A minibinder against a Lysobacter TonB domain

The surface this binder covered, on a TonB C-terminal domain-containing protein from Lysobacter, consisted of two exposed strand edges, the proline-rich loops beside them, and a mix of hydrophobic and charged side chains. All structures and binding changes here were computed, not measured.

The target sequence: MLARQLFIASPRLGALLASGLLAALAAGCGPRDADQPIVPSTPLRAVDTPPPDYPAEIGCDQIGGKVVLQLTVGPEGKPTKATVLTSSKTQALDDAAVKGVQRWRFEAATRNGKPVATDIQVPVTFHPPADRPAHCGPA

The 68-residue starting binder: QEVYVDPDVYENDNGYLVMRVYLYEEDDDDEPLFELIKKDKDADEDDFEGYDFYYDPKTGIPILSIDQ

The predicted pose of the binder on its target:
């Protein structure tokens, strides 16, 4: 007559038939399908990603180049790994790119409401300053 | 082989500009691949200059290109 009496007696005892019966009822309904909202996935969001600074030590040299980084953004929205995939062939530019991305901040991507680590690639194209700094002397 | 993505720029409910990038143009999916937000109410679309978006079609890995 009342399957609820078995249900009620089962939850308070914790170890007995309630565990088995509750598991059967929960299995019949599927785990949390009825009571859980669908949590949409969310994308990685860049919040503060200033371009890497042109390195001052070569500021007079009129050197440009392209560095390709692989950047891992951790579940807390911070870079956890930055590696040079393709060197600019100018160490100062490669180092400036790696240093520049360390201060970047993101909102992590989520799946099922859980923040996840995300890999991105970051090609950085450096142009030398259009005007040479005054301390460089005459061109 | 990188694939260029032409992003959408819009103003969110907080008045901030957001650049949205979708993985595939033929799929009008509501789930963007990547977003860039400018948390500065004086920002405009020119503040997104120097940022271009691509993706690797084999892996779906986003590529944020910076022209500095």
């Amino acid at each position: 007559m009342l399957a609820r009496q078995l249900f009620i007696a089962s939850p308070r005892l914790g170890a007995l038939l309630a565990s088995g019966l509750l598991a059967a009822l929960a299995a019949g309904c599927g785990p949390r399908d009825a009571d859980q909202p669908i949590v949409p996935s969310t994308p990685l969001r860049a919040v503060d990603t200033p371009p890497p600074d042109y390195p001052a030590e070569i500021g007079c040299d009129q050197i440009g180049g392209k560095v390709v980084l692989q950047l891992t953004v951790g579940p807390e929205g911070k870079p956890t790994k930055a590696t040079v995939l393709t060197s600019s062939k100018t160490q100062a530019l490669d180092d400036a790119a790696v240093k520049g991305v360390q201060r970047w901040r993101f909102e992590a991507a989520t799946r099922n409401g859980k923040p996840v680590a995300t890999d991105i690639q970051v090609p950085v194209t450096f142009h030398p300053p259009a005007d040479r700094p005054a301390h460089c002397g005459p061109a | 082989q990188e694939v260029y993505v032409d992003p959408d720029v819009y103003e969110n409910d907080n008045g901030y500009l957001v650049m949205r990038v979708y993985l595939y143009e033929e799929d009008d999916d509501d789930e963007p691949l990547f977003e860039l937000i400018k948390k500065d109410k004086d920002a405009d679309e020119d503040d997104f200059e120097g940022y271009d978006f691509y993706y690797d079609p084999k892996t779906g890995i986003p590529i944020l290109s910076i022209d500095q």

In the starting model, the binder's third strand made backbone hydrogen bonds with target L44 and A46, and its fifth strand paired with the target from Q121 onward. Each step was made on the best design so far, the incumbent, and compared with it.

The first step combined two substitutions, L36V and K39Y. L36, in the third strand, rested on target A46, while loop residue K39 lay against target V47 and formed a salt bridge with E107. The variant showed a predicted gain in affinity and became the incumbent. V36 still met A46, and Y39 kept V47 while hydrogen bonding to E107. Elsewhere, binder Y51 changed its hydrogen bond to target T49, and binder I66 lost its contacts with target P51 and P123. Tyrosine may suit a spot that is part greasy and part polar, but neither substitution was tested alone.

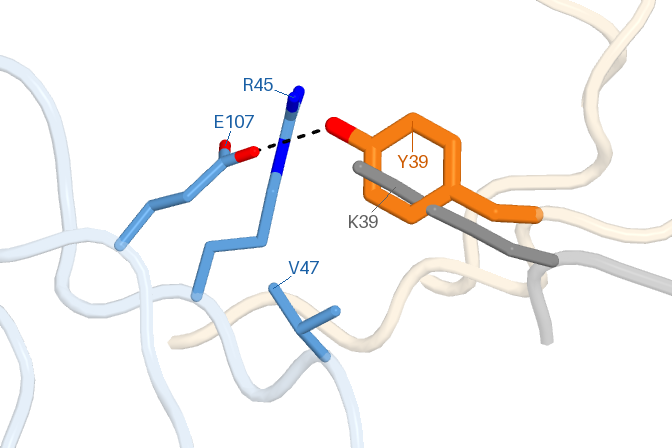
K39Y beside target R45, V47 and E107, with the old side chain gray, the new one orange and target residues blue. Throughout, dashed lines are the polar contacts of just the one model drawn; a bond that most other predictions lack is treated as absent in the text.

S65F changed a fifth-strand serine that sat against target P123. I read the prediction as a large loss for binding. The binder could no longer be placed reliably, perhaps because a phenyl ring needed more room than the paired strands allowed.

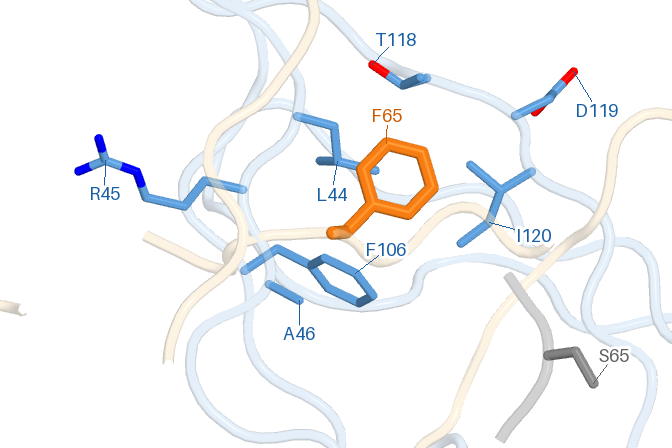
S65F, with target residues including L44, F106 and I120.

F34V altered the third-strand residue nestled among target L44, A46 and F106. It was predicted to make a far looser binder than the incumbent. No dependable complex emerged, and I suspect valine was too short to span that hydrophobic patch.

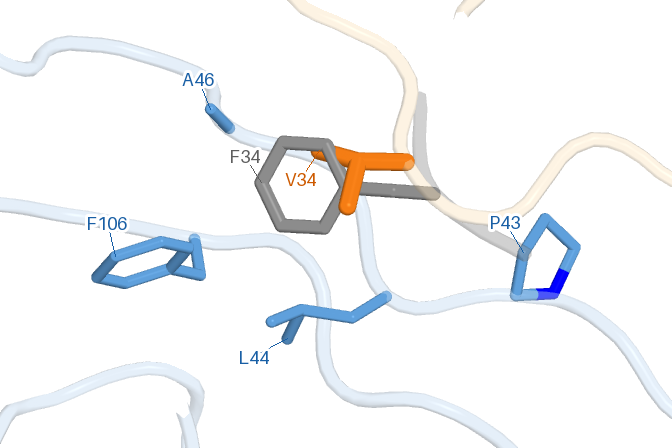
F34V beside target P43, L44, A46 and F106.

P62K replaced a fifth-strand proline that touched target I120 and shared a backbone hydrogen bond with Q121. The calculations indicated that it strongly disfavored complex formation, leaving the binding geometry uncertain. Proline may have held the backbone in a shape suited to pairing, which flexible lysine would not.

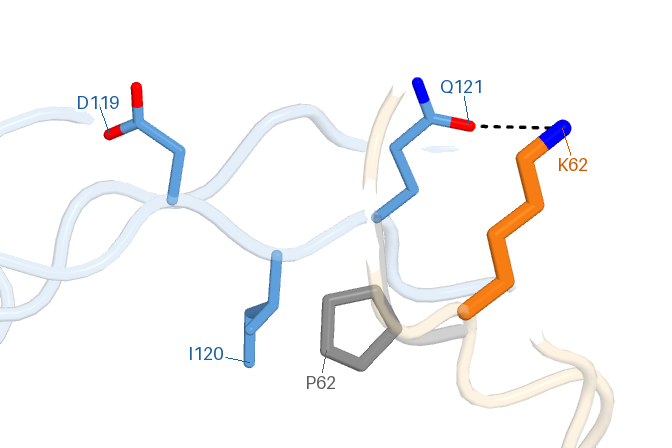
P62K near target D119, I120 and Q121.

E35D shortened a third-strand glutamate that contacted target P43 and R45, formed a salt bridge with R45, and paired with the backbone of L44 and A46. The predicted effect was stronger binding, and the substitution was carried forward. Aspartate gave up P43 but kept the rest. The binder also shifted, bringing its V18 onto target R45 and its R20 close to that same positive charge. A shorter acid may hold the salt bridge at less cost in flexibility, though the shift itself could have contributed.

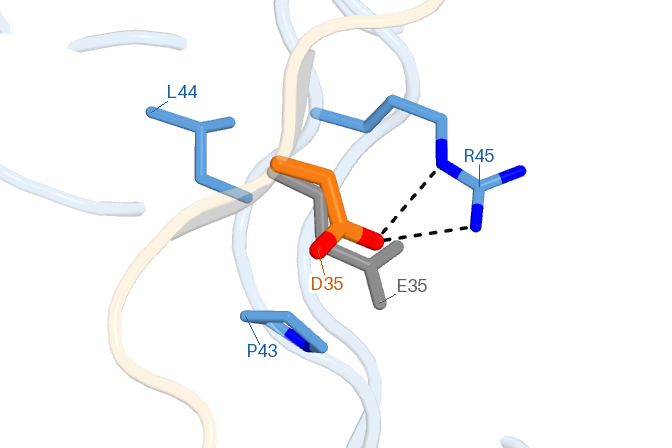
E35D beside target P43, L44 and R45.

Y4K changed a first-strand tyrosine that leaned on target L6. The computed verdict was sharply reduced binding, with no trustworthy arrangement of the two chains. The ring may have mattered for that contact or for the binder's own fold.

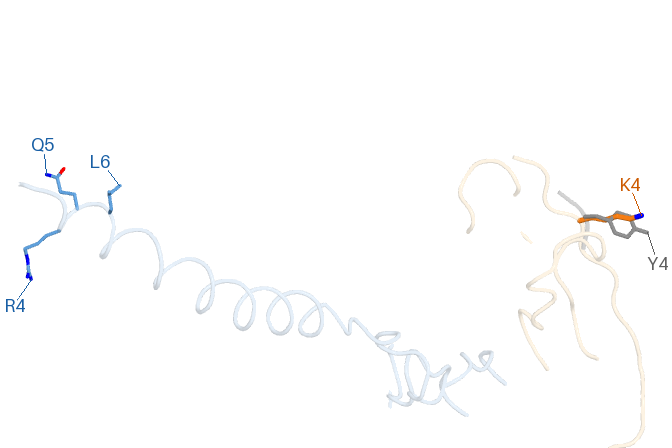
Y4K near target R4, Q5 and L6.

V36E put an acid where the third-strand valine only grazed target A46. This variant showed a large predicted loss in affinity and no well-defined complex. So slight a contact hardly explained that, although glutamate favors a strand less than valine and added charge to an already acidic binder.

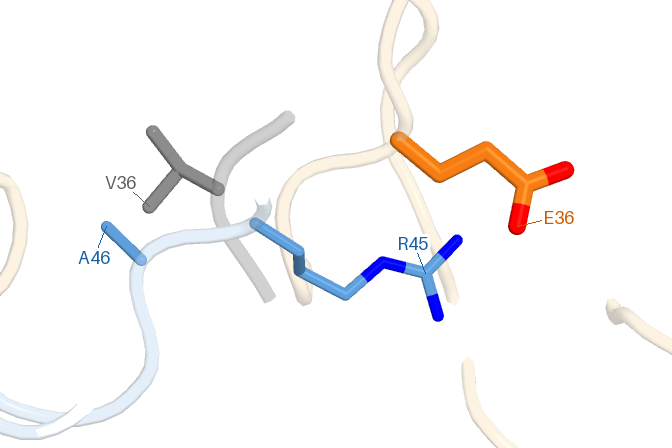
V36E beside target R45 and A46.

Y55F removed the hydroxyl from a fourth-strand tyrosine that had no consistent contact with the target. As I saw it, the model pointed to a heavy loss for binding. The binder's placement became unreliable, and the interface contacts offered no explanation.

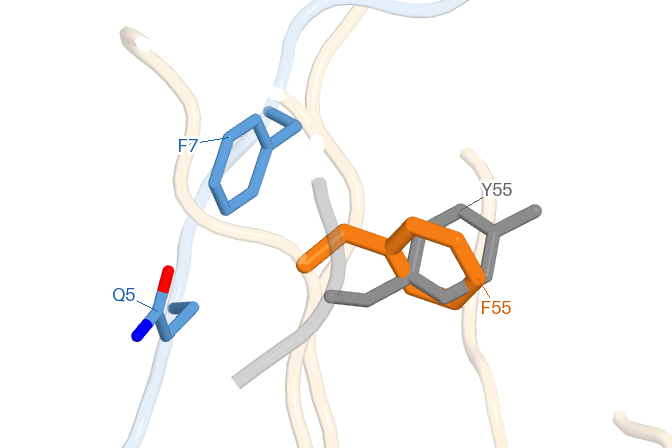
Y55F with target Q5 and F7.

V3I enlarged a binder loop residue that just brushed target L6. The result was expected to bind much more loosely than the incumbent. No clear binding mode remained, which that marginal contact could not account for.

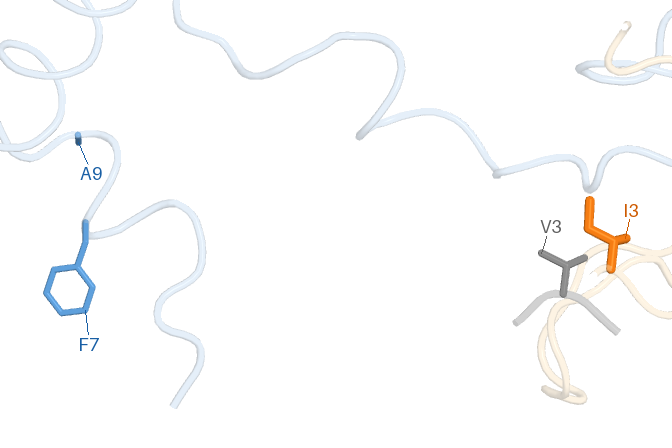
V3I with target F7 and A9.

Q68Y replaced the binder's C-terminal glutamine, which lay against target P51. The calculations indicated that it favored complex formation, and the variant became the incumbent. Tyrosine stretched along target T49, P50 and P51 and hydrogen bonded to the T49 backbone. The binder shifted, and its I61 picked up target D119. Aromatic rings stack well on prolines, which probably suited tyrosine to this loop.

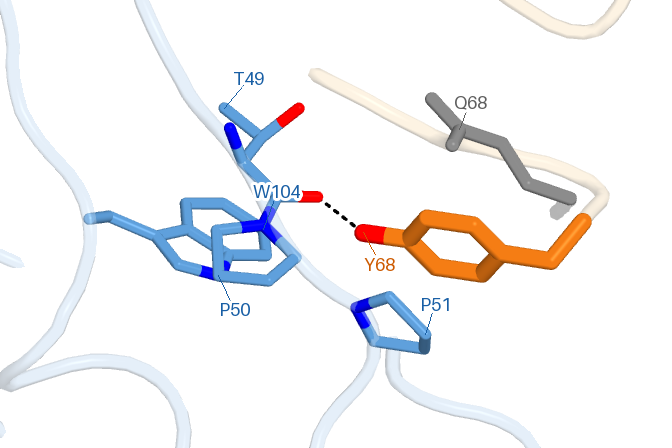
Q68Y beside target T49, P50, P51 and W104.

F34M put methionine in place of the ring that covered target L44, A46 and F106. The predicted effect was much weaker binding, without a credible docked structure. Since both valine and the longer methionine fell short, I inferred that the patch needed the breadth and rigidity of a ring as well as hydrophobicity.

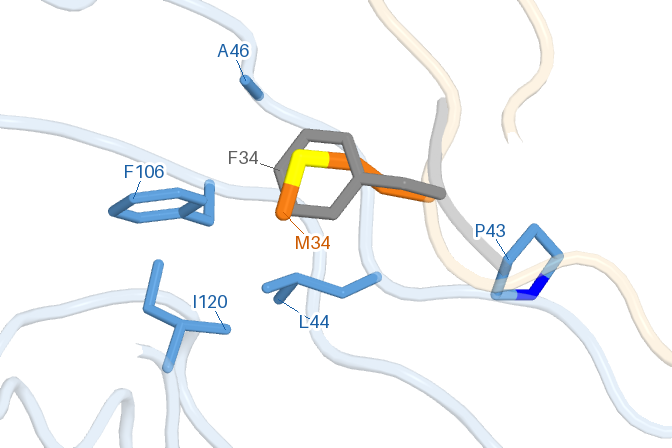
F34M among target L44, A46, F106 and I120.

I61L rearranged a fifth-strand side chain that touched target D119, I120 and Q121. The modelled verdict was essentially unchanged binding, so the incumbent kept isoleucine. Leucine retained D119 and Q121 and traded I120 for target Q70, while binder R20 came away from target P43. The site seemed to accept either shape of a similarly sized hydrophobic residue.

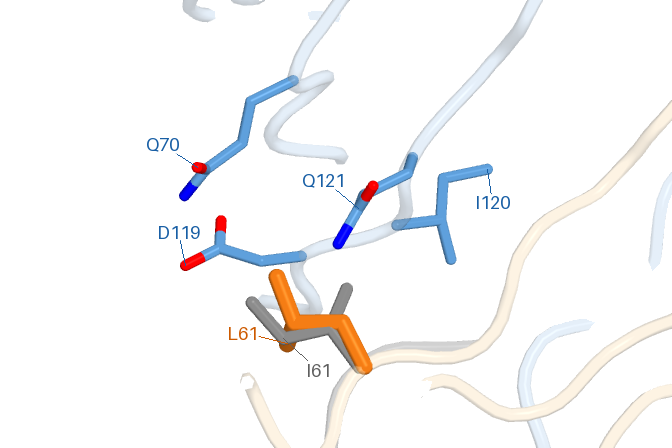
I61L near target Q70, D119, I120 and Q121.

I37Q changed a third-strand isoleucine that lay across target R45 and V47 and paired with the backbone of A46. The variant gave a steep drop in computed affinity and could not be positioned with any certainty. A polar amide was probably a poor partner for V47 and the aliphatic stem of R45.

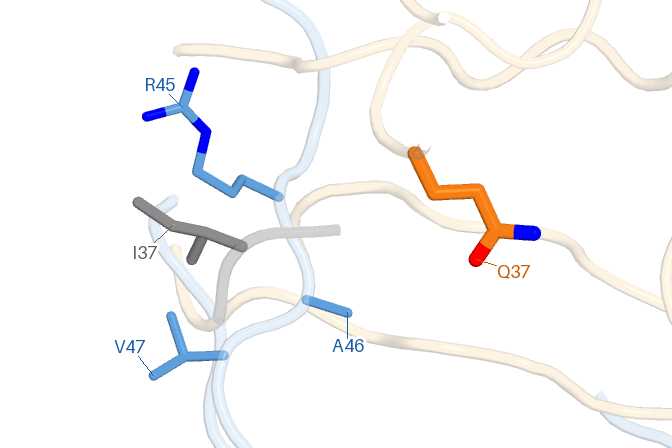
I37Q beside target R45, A46 and V47.

The next step paired Y4E with Y68Q. Binder Y4 by then had no persistent target contact, whereas Y68 covered target T49 through P51. I took the prediction as a major loss for binding, and it left no reliable interface to inspect. Restoring glutamine presumably surrendered the proline stacking, but earlier designs had docked with Q68, so Y4E probably contributed too.

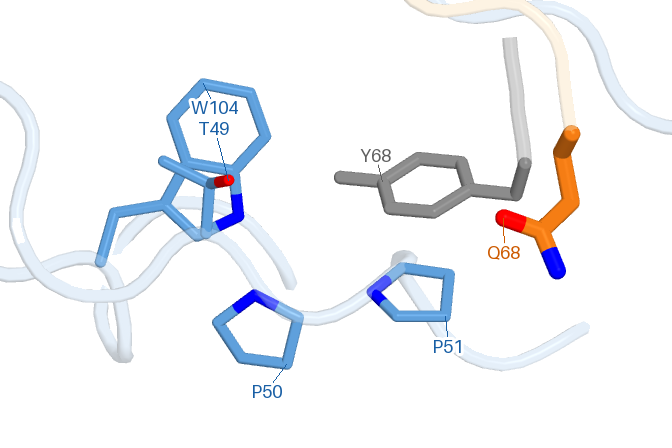
Y68Q beside target T49, P50, P51 and W104.

Another step combined I61K with Y68Q, changing the isoleucine on target D119 through Q121 and the tyrosine on the proline loop. Together they were predicted to make a far looser binder, with no settled position on the target. Lysine might have reached D119, but losing hydrophobic contact at both ends of the fifth strand may have mattered more. I could not apportion the loss between the two.

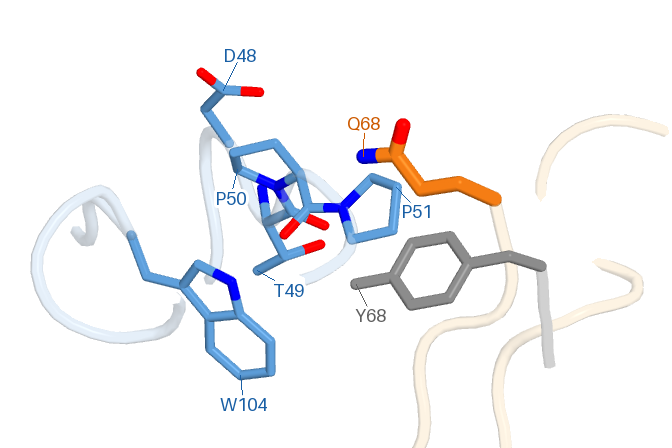
Y68Q with target D48, T49, P50, P51 and W104.

D35Q neutralized the aspartate that formed a salt bridge with target R45 and paired with L44 and A46. By calculation, it weighed heavily against complex formation, and the docking was unresolved. Both glutamate and aspartate had engaged R45, so the missing negative charge was the likely cause.

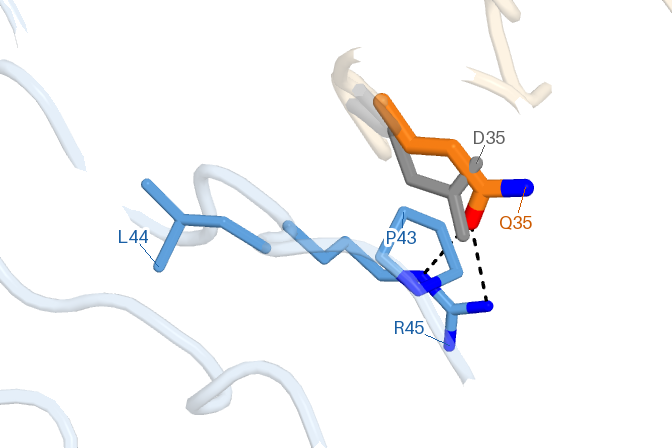
D35Q beside target P43, L44 and R45.

L33Y and Y68E came together in one step. L33, in the third strand, only skimmed target P43 and L44, while Y68 lay along T49, P50 and P51. Binding was predicted to become much weaker, and no convincing complex formed. Glutamate would be a poor substitute for a ring against prolines, though added bulk at position 33 could also have been responsible.

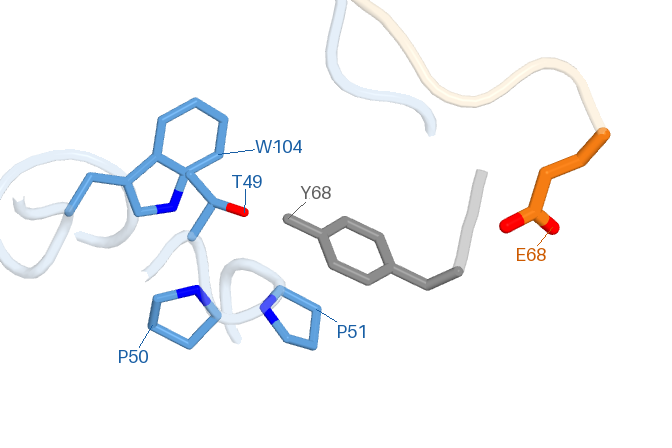
Y68E beside target T49, P50, P51 and W104.

The best design overall carried E35D, L36V, K39Y and Q68Y. It was predicted to bind far better than the starting design, and its interface was modelled with confidence.

Its sequence: QEVYVDPDVYENDNGYLVMRVYLYEEDDDDEPLFDVIKYDKDADEDDFEGYDFYYDPKTGIPILSIDY

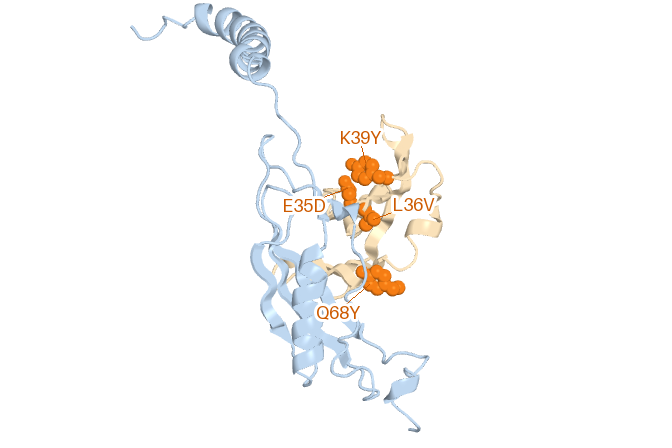
The whole final complex, with the target pale blue, the binder pale orange and the side chains that differ from the start as orange spheres.

The predictions favored a binder that paired with both target strand edges, around A46 and Q121, and covered the nonpolar surface beside them. Along the binder's third strand, that meant phenylalanine at 34 for target L44, A46 and F106, an acid at 35, preferably aspartate, for R45, and isoleucine at 37 for R45 and V47. Valine at 36 and tyrosine at 39 were favored as a pair. Along the fifth strand and tail, the models preferred isoleucine or leucine at 61, proline at 62, a small serine at 65, and tyrosine at 68 against target P50 and P51.

They argued against removing the ring at binder position 34 or the charge at 35, putting polar side chains at 36 or 37, and adding bulk at 65. They also favored leaving binder V3, Y4 and Y55 alone, since even residues with little or no target contact were costly to change in these models.